# Interface chemistry of a minibinder directed at a Fusarium ASCH domain

The target was an ASCH domain-containing protein from Fusarium. The modelled binding site consisted mostly of loops, which presented exposed backbone, hydrophobic side chains and several basic residues.

Target sequence: MAPSSNSAPARSSTDVLLAIKQQHLANIISREKNHEYRKYRLKDGVSRLWLYETGDGGGSSSITHIAIIPPNTRHEPGSVPTEPPGIGNEDFNAGRKESKYGYPILELYELMNPVTLDEMKTRWGMGGAPMGRQYVRSDLWEDRWGEREEERAEKVNKVF

The starting design was a helical minibinder of 84 residues: QNPLDGDDEQLRLMREMIQEMAEFAADPEEMRDYRRNSVEEEILLAANEYEEMDTSELSEEDRRAVRRAIRALRAALRAIRAAR

Structure prediction before any mutation:
């Protein structure tokens, strides 16, 4: 019997899991929405947003996509470029959103095998949809993303 | 970035997640939306389990019971969505 050296699973410091409503995710997929807006500041170095599409409005209740964001760009109101236009950009810059930070979406990947709510609970130790940002477990990261590019080609499809 | 950094890095990530959850829980509008969505998601999960169930070896009485359960879960889901 080996002694346990890790009482909680290790987490990736570069990947966070966030809940997003189906319509907002659809707008990212169509590129009409080109920034993600949140009340909290993601620590520098966070460059991947794992997107849990909530069941609200007919969504999948699954982690379906991973968005790539710049590791250091954290827009505050007034600093999102006016071109290209995007859903929410003008409202954010005008201070009409409660969000304090904006994250440009550089690339979007679709998981070939989405992580359903059931799998989140039974395999990955989650109680439900994420509350705010949650750092992604390293083992989930390896299972669905992977360190090597050739691994990723078997796990995700680039949307843009 | 070094995802293999020692226990200090992992403790810092855990502290940040705990703080995030506490801040989330202190926001009444976030919690109301979260609770409503959580109920909706649990009902949907249960309905999907019944809809994906292999009923080929069940009696006709049991198959009717499964169909009634699915209808009730879908009706509950519609009611929750309509109350938004």

Its first helix lay along target Arg11 and the stretch from Met131 to Tyr135, while its second and third helices approached target Tyr52 to Asp56. All structures and effects on binding were computational predictions, and none was measured. Each trial introduced substitutions into the current lead, the best binder design at that point.

## Trial 1

Met14Leu, Phe24Gln and Glu29Arg replaced a methionine grazing target Ala8, a ring resting on target Met131 and Gly132, and an acid near target Glu98. The variant fell far short of the starting design in predicted binding. It could not be placed reliably, so no contacts explained the loss, which came despite the removal of a possible charge repulsion.

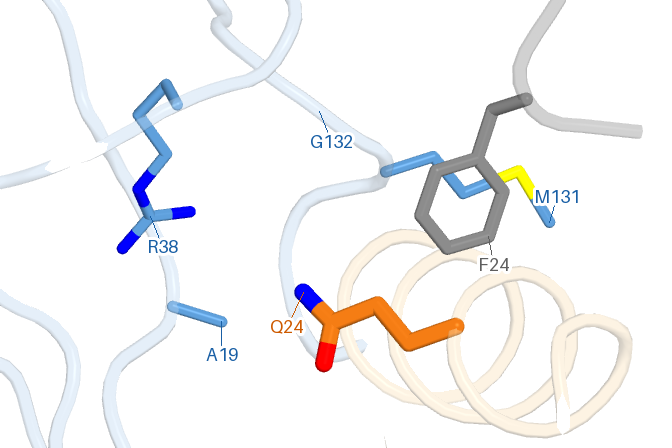
Phe24Gln overlaid on the earlier pose, with the old side chain gray, the new one orange, and target Ala19, Arg38, Met131 and Gly132 blue. In every panel, a dashed line is a polar contact in that particular model; a bond that most other predictions lack is treated as absent in the text.

## Trial 2

Glu41Gln, Glu49His and Arg81Asn were combined. Binder Glu41 had hydrogen-bonded to target Tyr52 and, like binder Arg81, to the target Gly55 backbone, whereas position 49 had no stable partner. The substitutions produced a loss in predicted binding. Binder Gln41 retained only its packing against target Leu117, and binder Asn81 merely skimmed the surface, suggesting that the lost hydrogen bonds had been useful.

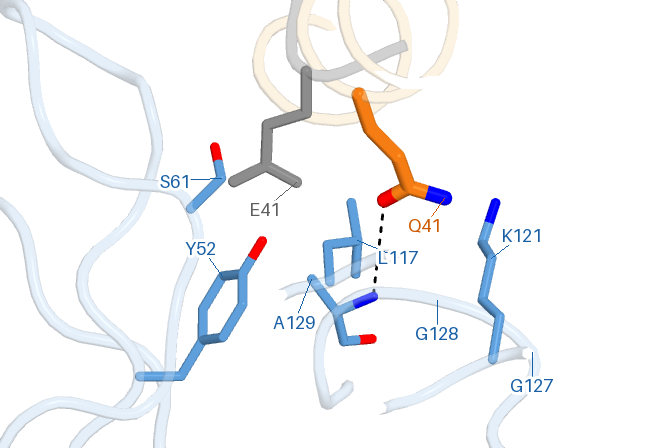
Glu41Gln with target Tyr52, Ser61, Leu117 and Lys121.

## Trial 3

Met21Trp enlarged a residue brushing target Met131, Asn37Ser shortened one bonded to the target Asp56 backbone, and Glu41Ile removed the carboxylate beside target Tyr52. Modelled binding deteriorated, and no dependable pose emerged. Isoleucine's inability to form side-chain hydrogen bonds was one possible cause.

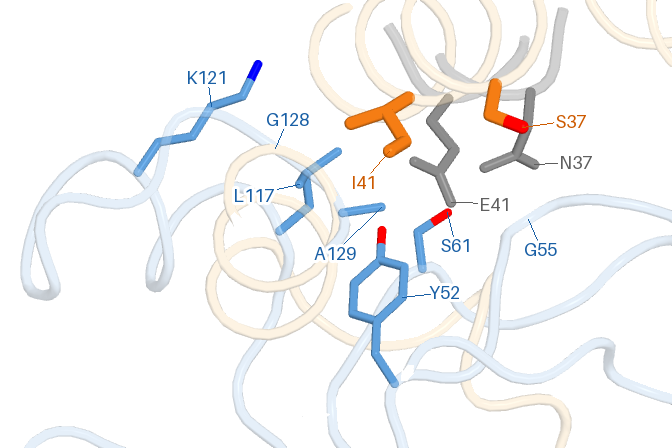
Glu41Ile and Asn37Ser overlaid on the earlier pose, with target Tyr52, Gly55, Ser61 and Leu117.

## Trial 4

Met17Trp altered a residue nestled against target Arg11, Gln134 and Tyr135, while Asp27Ala and Arg84Tyr replaced the salt-bridge partners of target Lys39 and Asp56, respectively. Together they strongly disfavored predicted binding. The binder's position became uncertain, so crowding by tryptophan could not be distinguished from the loss of charge pairing.

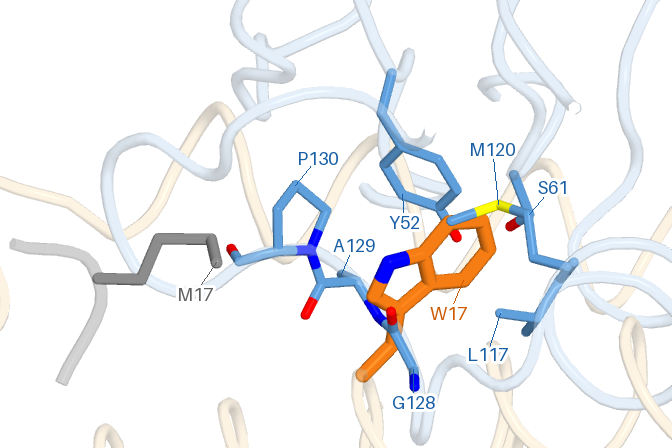
Met17Trp overlaid on the earlier pose, with target Tyr52, Leu117, Met120 and Pro130.

## Trial 5

Leu13Ala trimmed a side chain touching target Arg11, Ser13 and Tyr135, Tyr34Phe removed a hydroxyl bonded to the target Ala129 backbone, and Glu41Arg reversed the charge beside target Tyr52. The computed result was a large loss of binding, with no well-defined complex. Each substitution disturbed a different contact, and any could have contributed.

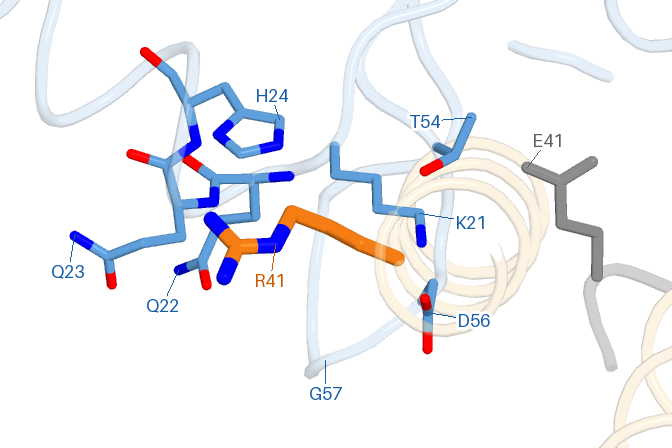
Glu41Arg overlaid on the earlier pose, with target Lys21, His24, Thr54 and Asp56.

## Trial 6

Glu29Arg returned alongside Asp33Asn and Val66Ile. Binder Glu29 lay near target Glu98, binder Asp33 paired with target Lys21, and the valine had no lasting contact. This design was predicted to underperform the current lead by a wide margin, and its placement was unresolved. Arginine at binder position 29 had now accompanied two large losses, although it had not been tested alone.

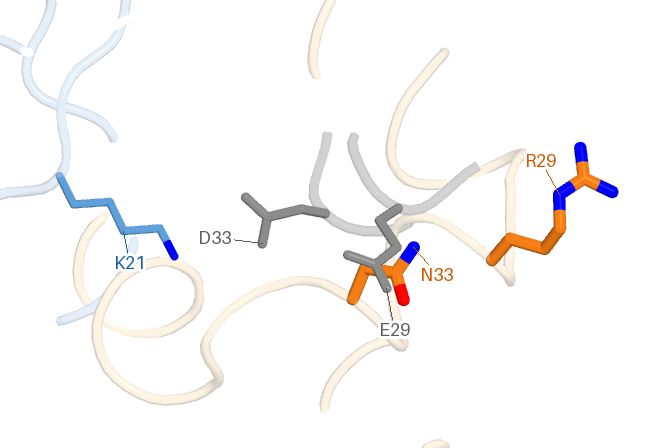
Asp33Asn and Glu29Arg overlaid on the earlier pose, with target Lys21.

## Trial 7

Arg12Gly removed a positive charge near target Lys43, Glu42Asp shortened the salt-bridge partner of target Lys121, and Leu44Val changed a residue grazing target Gly59 and Ser61. They produced essentially no net change in predicted binding and were not retained. In a shifted pose, binder Asp42 hydrogen-bonded to target Tyr52 and the third helix reached target Gly127, but bonds to target Lys21, Asp56 and Arg133 disappeared. Gains and losses plausibly cancelled.

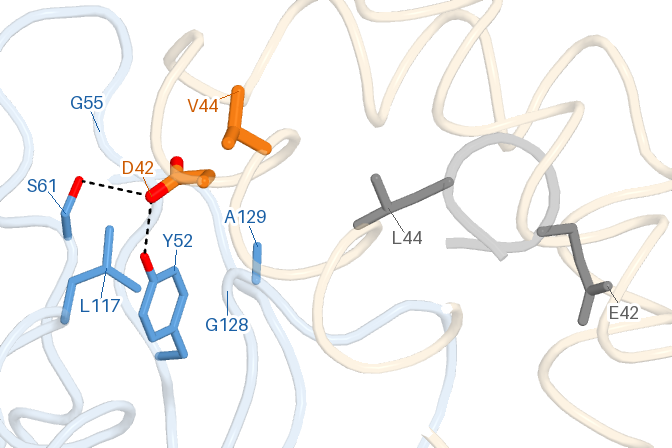
Glu42Asp and Leu44Val with target Tyr52, Gly55, Ser61 and Leu117, the old binder overlaid on the new pose.

## Trial 8

Met14Val, Met17Phe and Glu41Leu affected, respectively, a marginal contact with target Ala8, packing around target Gln134, and hydrogen bonds to target Tyr52 and Gly55. Predicted binding deteriorated sharply. No trustworthy pose was available to explain this, though the outcome again fitted a preference for glutamate at binder position 41.

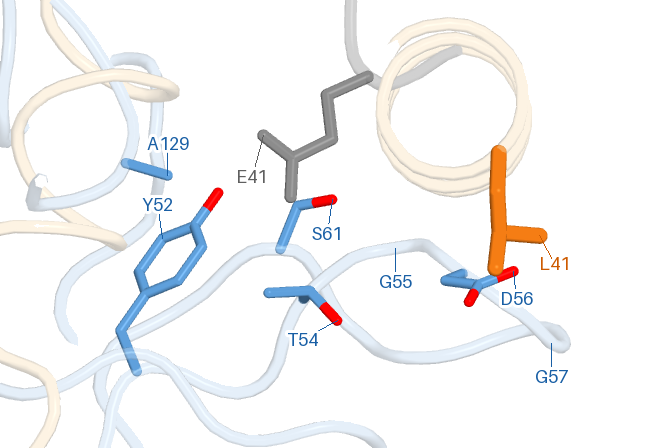
Glu41Leu overlaid on the earlier pose, with target Tyr52, Thr54, Gly55 and Ser61.

## Trial 9

Glu16Leu removed an acid bonded to target Lys43 and Tyr135, Phe24Tyr added a hydroxyl to the ring on target Met131, and Glu41Tyr replaced the partner of target Tyr52. The set heavily disfavored modelled binding and left the binder without a settled orientation. Losing both interacting carboxylates was a plausible cause.

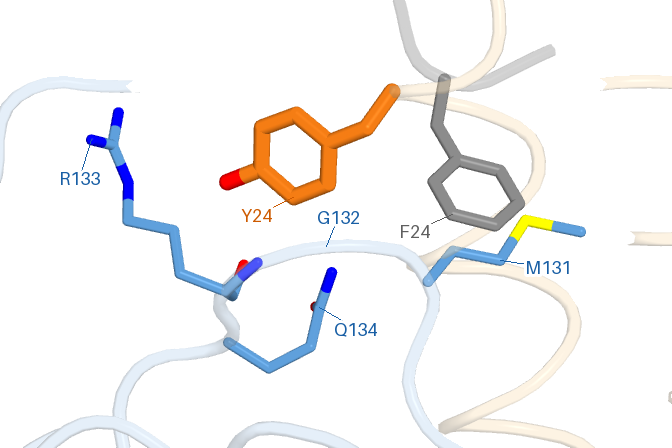
Phe24Tyr overlaid on the earlier pose, with target Met131 to Gln134.

## Trial 10

Gln10Trp and Arg81Lys changed residues bonded to the backbones of target Arg11 and Gly55, respectively, and Glu42Leu removed the acid paired with target Lys121. The result was weaker predicted binding. The pose moved, with the tryptophan against target Arg11, the leucine disengaged and the lysine in only glancing contact. Binder Leu13 and Met17 both lost target Arg11, perhaps displaced by the bulky indole.

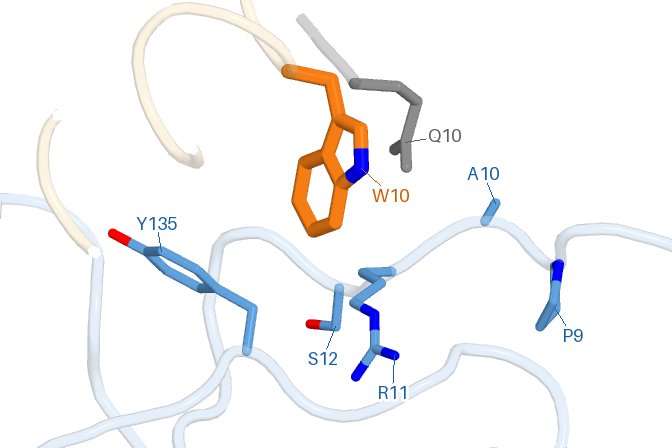
Gln10Trp with target Pro9 to Ser12 and Tyr135.

## Trial 11

Glu9Lys reversed a charge at the edge of target Ser13, Leu13Glu charged a position packed against target Arg11 and Tyr135, and Tyr34His shortened the ring contacting target Ala129 and Met131. The variant trailed the current lead badly in predicted binding. No reliable complex was obtained, but the parallel with trial 5 suggested that binder Leu13, Tyr34 or both mattered.

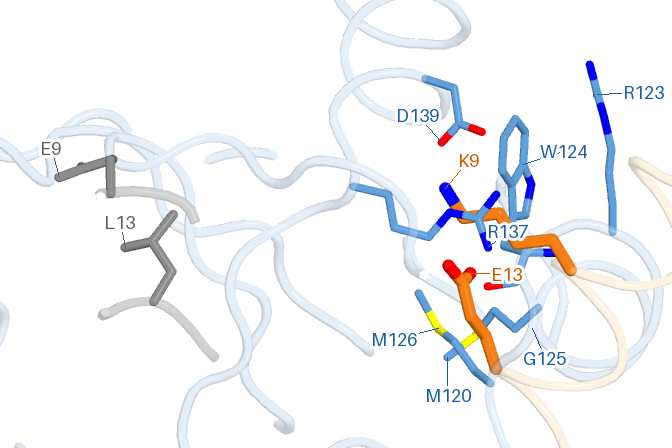
Leu13Glu and Glu9Lys overlaid on the earlier pose, with target Arg123, Trp124, Arg137 and Asp139.

## Trial 12

Asp27Asn neutralized the salt-bridge partner of target Lys39, while Ser38Val and Val39Thr altered loop residues with no persistent target contact. They produced a large gain in predicted binding, and this variant became the current lead.

The binder shifted, bringing its Val38 against target Thr54, its Thr39 against target Gly55 and its Met21 against target Met131. Binder Asn27 only brushed target Lys39, and the salt bridge to target Lys21 was lost. Closer packing probably outweighed these exposed charge pairs, although no substitution could be credited individually.

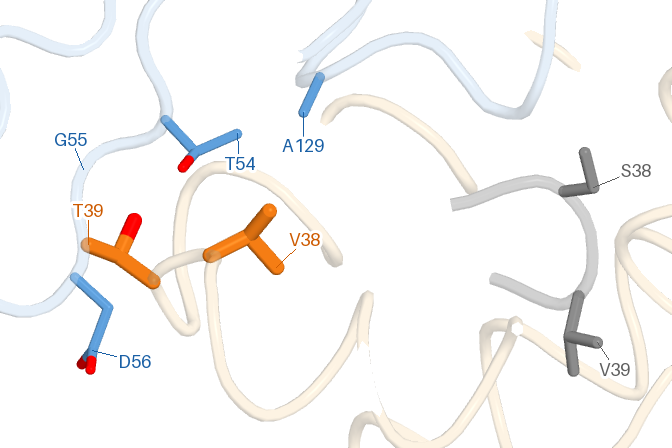
Ser38Val and Val39Thr with target Thr54, Gly55, Asp56 and Ala129, the old binder overlaid on the new pose.

## Trial 13

Gln10Tyr replaced the amide bonded to the target Arg11 backbone, Ala25Ile enlarged a residue just reaching target Met131, and Asn37Phe changed one lying against target Lys21. Computed binding deteriorated greatly. Binder Phe37 preserved the main-chain bonds to target Thr54 and Asp56, but binder Tyr10 packed against target Ala8 and Arg11 without a hydrogen bond. The isoleucine gained target Met131 as binder Met31 lost it, suggesting that added bulk disrupted existing packing.

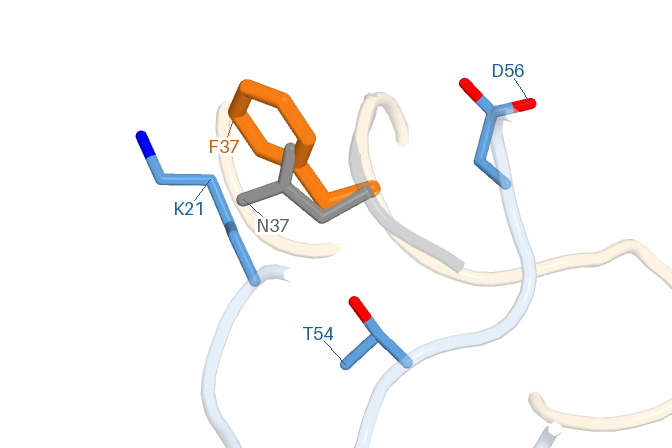
Asn37Phe with target Lys21, Thr54 and Asp56.

## Trial 14

Glu9Arg and Asn27Gln modified peripheral residues near target Ser13 and Lys39, respectively, and Ala46Ser modified one resting on target Gly128. Their influence on predicted binding was neutral, and the current lead was kept. The arginine hydrogen-bonded to target Ser13 and the serine to the target Gly128 and Ala129 backbone, while the glutamine remained marginal. These bonds may only have offset desolvation and the lost packing of binder Tyr50 against target Met131.

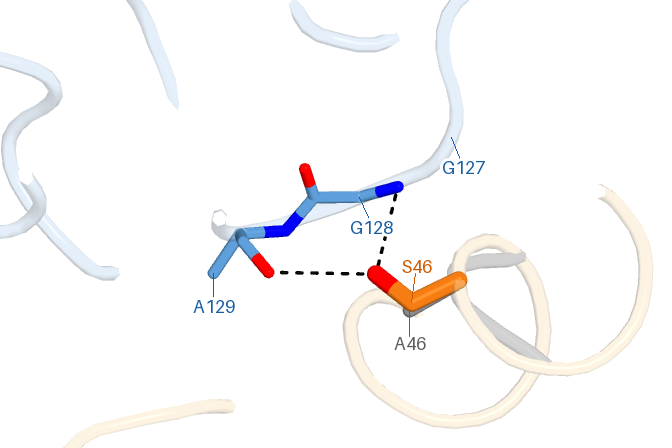
Ala46Ser with target Gly127, Gly128 and Ala129.

## Trial 15

Glu9Asp shortened a residue grazing target Ser13 and Lys43, Leu13Asn replaced the leucine against target Arg11, Ser13 and Tyr135, and Phe24Trp enlarged the ring on target Met131 and Gly132. A large loss of binding was predicted. The aspartate made no stable contact, the asparagine bonded to target Lys43 but kept only target Tyr135 of its former partners, and the tryptophan exchanged target Met131 for Tyr40. Poorer hydrophobic packing was a likely explanation.

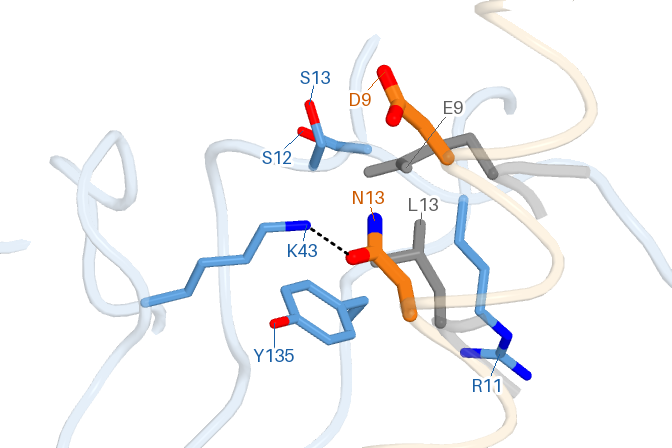
Leu13Asn and Glu9Asp with target Arg11, Ser13, Lys43 and Tyr135.

## Trial 16

Phe24Gln again replaced the ring on target Met131 and Gly132, now with Val66Leu and Ala79Glu at positions outside the interface. The variant outperformed the current lead in predicted binding and succeeded it.

Binder Gln24 stayed against target Met131 and hydrogen-bonded to the target Gly132 backbone, while binder Tyr50 switched its hydrogen bond from target Gln134 to the target Met131 backbone. As the only new residue touching the target, glutamine was the likeliest contributor, though it was not isolated. Its presence in the large loss of trial 1 suggested that pose and accompanying substitutions mattered.

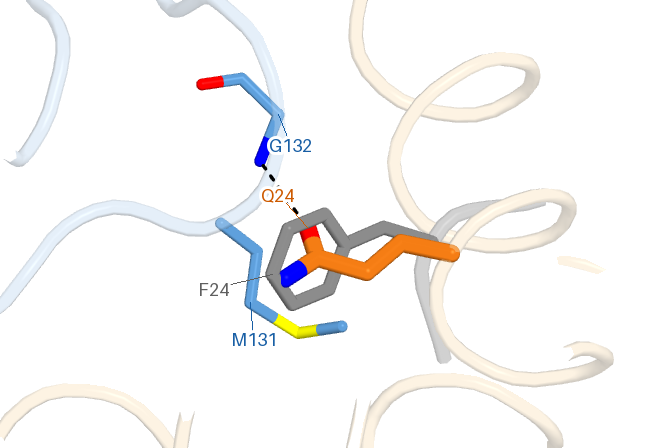
Phe24Gln with target Met131 and Gly132.

## Trial 17

Met17Trp enlarged the residue spanning target Arg11, Gln134 and Tyr135, Ala46Leu enlarged the one on target Gly128, and Glu49Val removed an acid bonded to the target Gly127 backbone. They produced a large loss in modelled binding. The tryptophan retained only target Gln134, the leucine moved to target Gly127 and Pro130, and the valine lay along target Gly125 to Gly127 without a hydrogen bond. Binder Tyr50 also lost its packing against target Met131. Added hydrophobicity apparently did not compensate for the disturbed fit.

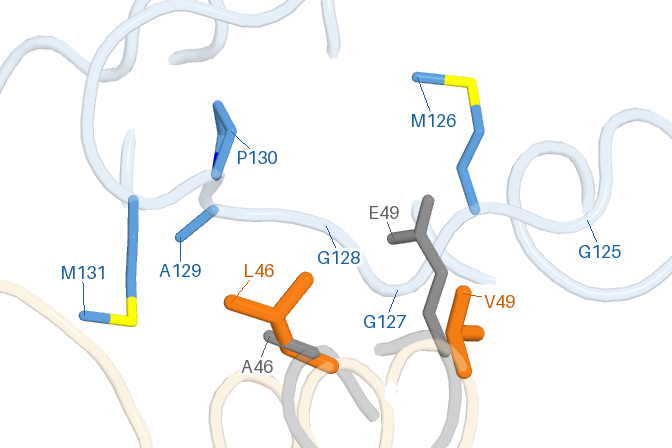
Glu49Val and Ala46Leu with target Gly125 to Met131.

## The final design and the preferences of the target

The best design came from trial 16 and far exceeded the start in predicted binding, with a confidently modelled interface. It carried Phe24Gln, Asp27Asn, Ser38Val, Val39Thr, Val66Leu and Ala79Glu.

Final sequence: QNPLDGDDEQLRLMREMIQEMAEQAANPEEMRDYRRNVTEEEILLAANEYEEMDTSELSEEDRRALRRAIRALRAALREIRAAR

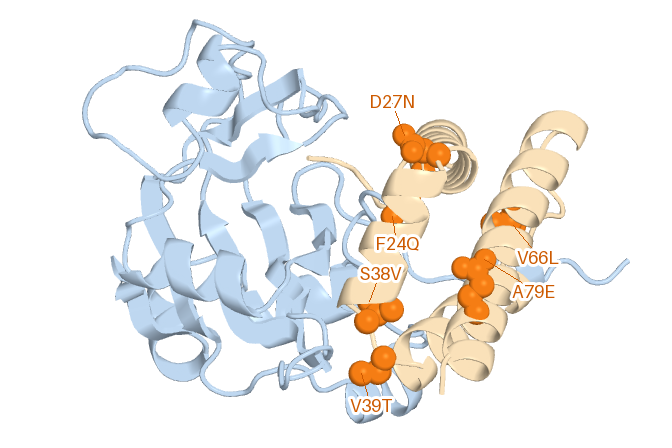
The final complex, with the target pale blue, the binder pale orange and side chains differing from the start as orange spheres.

The predictions favored close packing combined with hydrogen bonds to the target's loop backbone. On the binder's first helix, this meant aliphatic or flexible hydrophobic residues (Leu13, Met17 and Met21), amides able to reach backbone (Gln10 and Gln24), and acids (Glu16 and Glu20) facing target Lys43 and Arg133. Binder Tyr34 and Tyr50 supplied both packing and hydrogen bonds around target Ala129 and Met131.

Against target Thr54 and Gly55, the preferred binder loop carried compact, β-branched Val38 and Thr39. The third helix was best served by a small residue at position 46 and glutamates at 41, 42 and 49, with binder Glu42 taking over the bonds to target Tyr52 and Gly55 in the final pose. The salt bridge from binder position 27 appeared dispensable.

Because substitutions always came in groups, the warnings for individual positions remained inferences. The predictions disfavored binders carrying aromatic residues at 10 or 17, small or polar residues at 13, larger rings at 24, arginine at 29, leucine at 46, or any tested replacement of Tyr34, Asn37 or Glu41.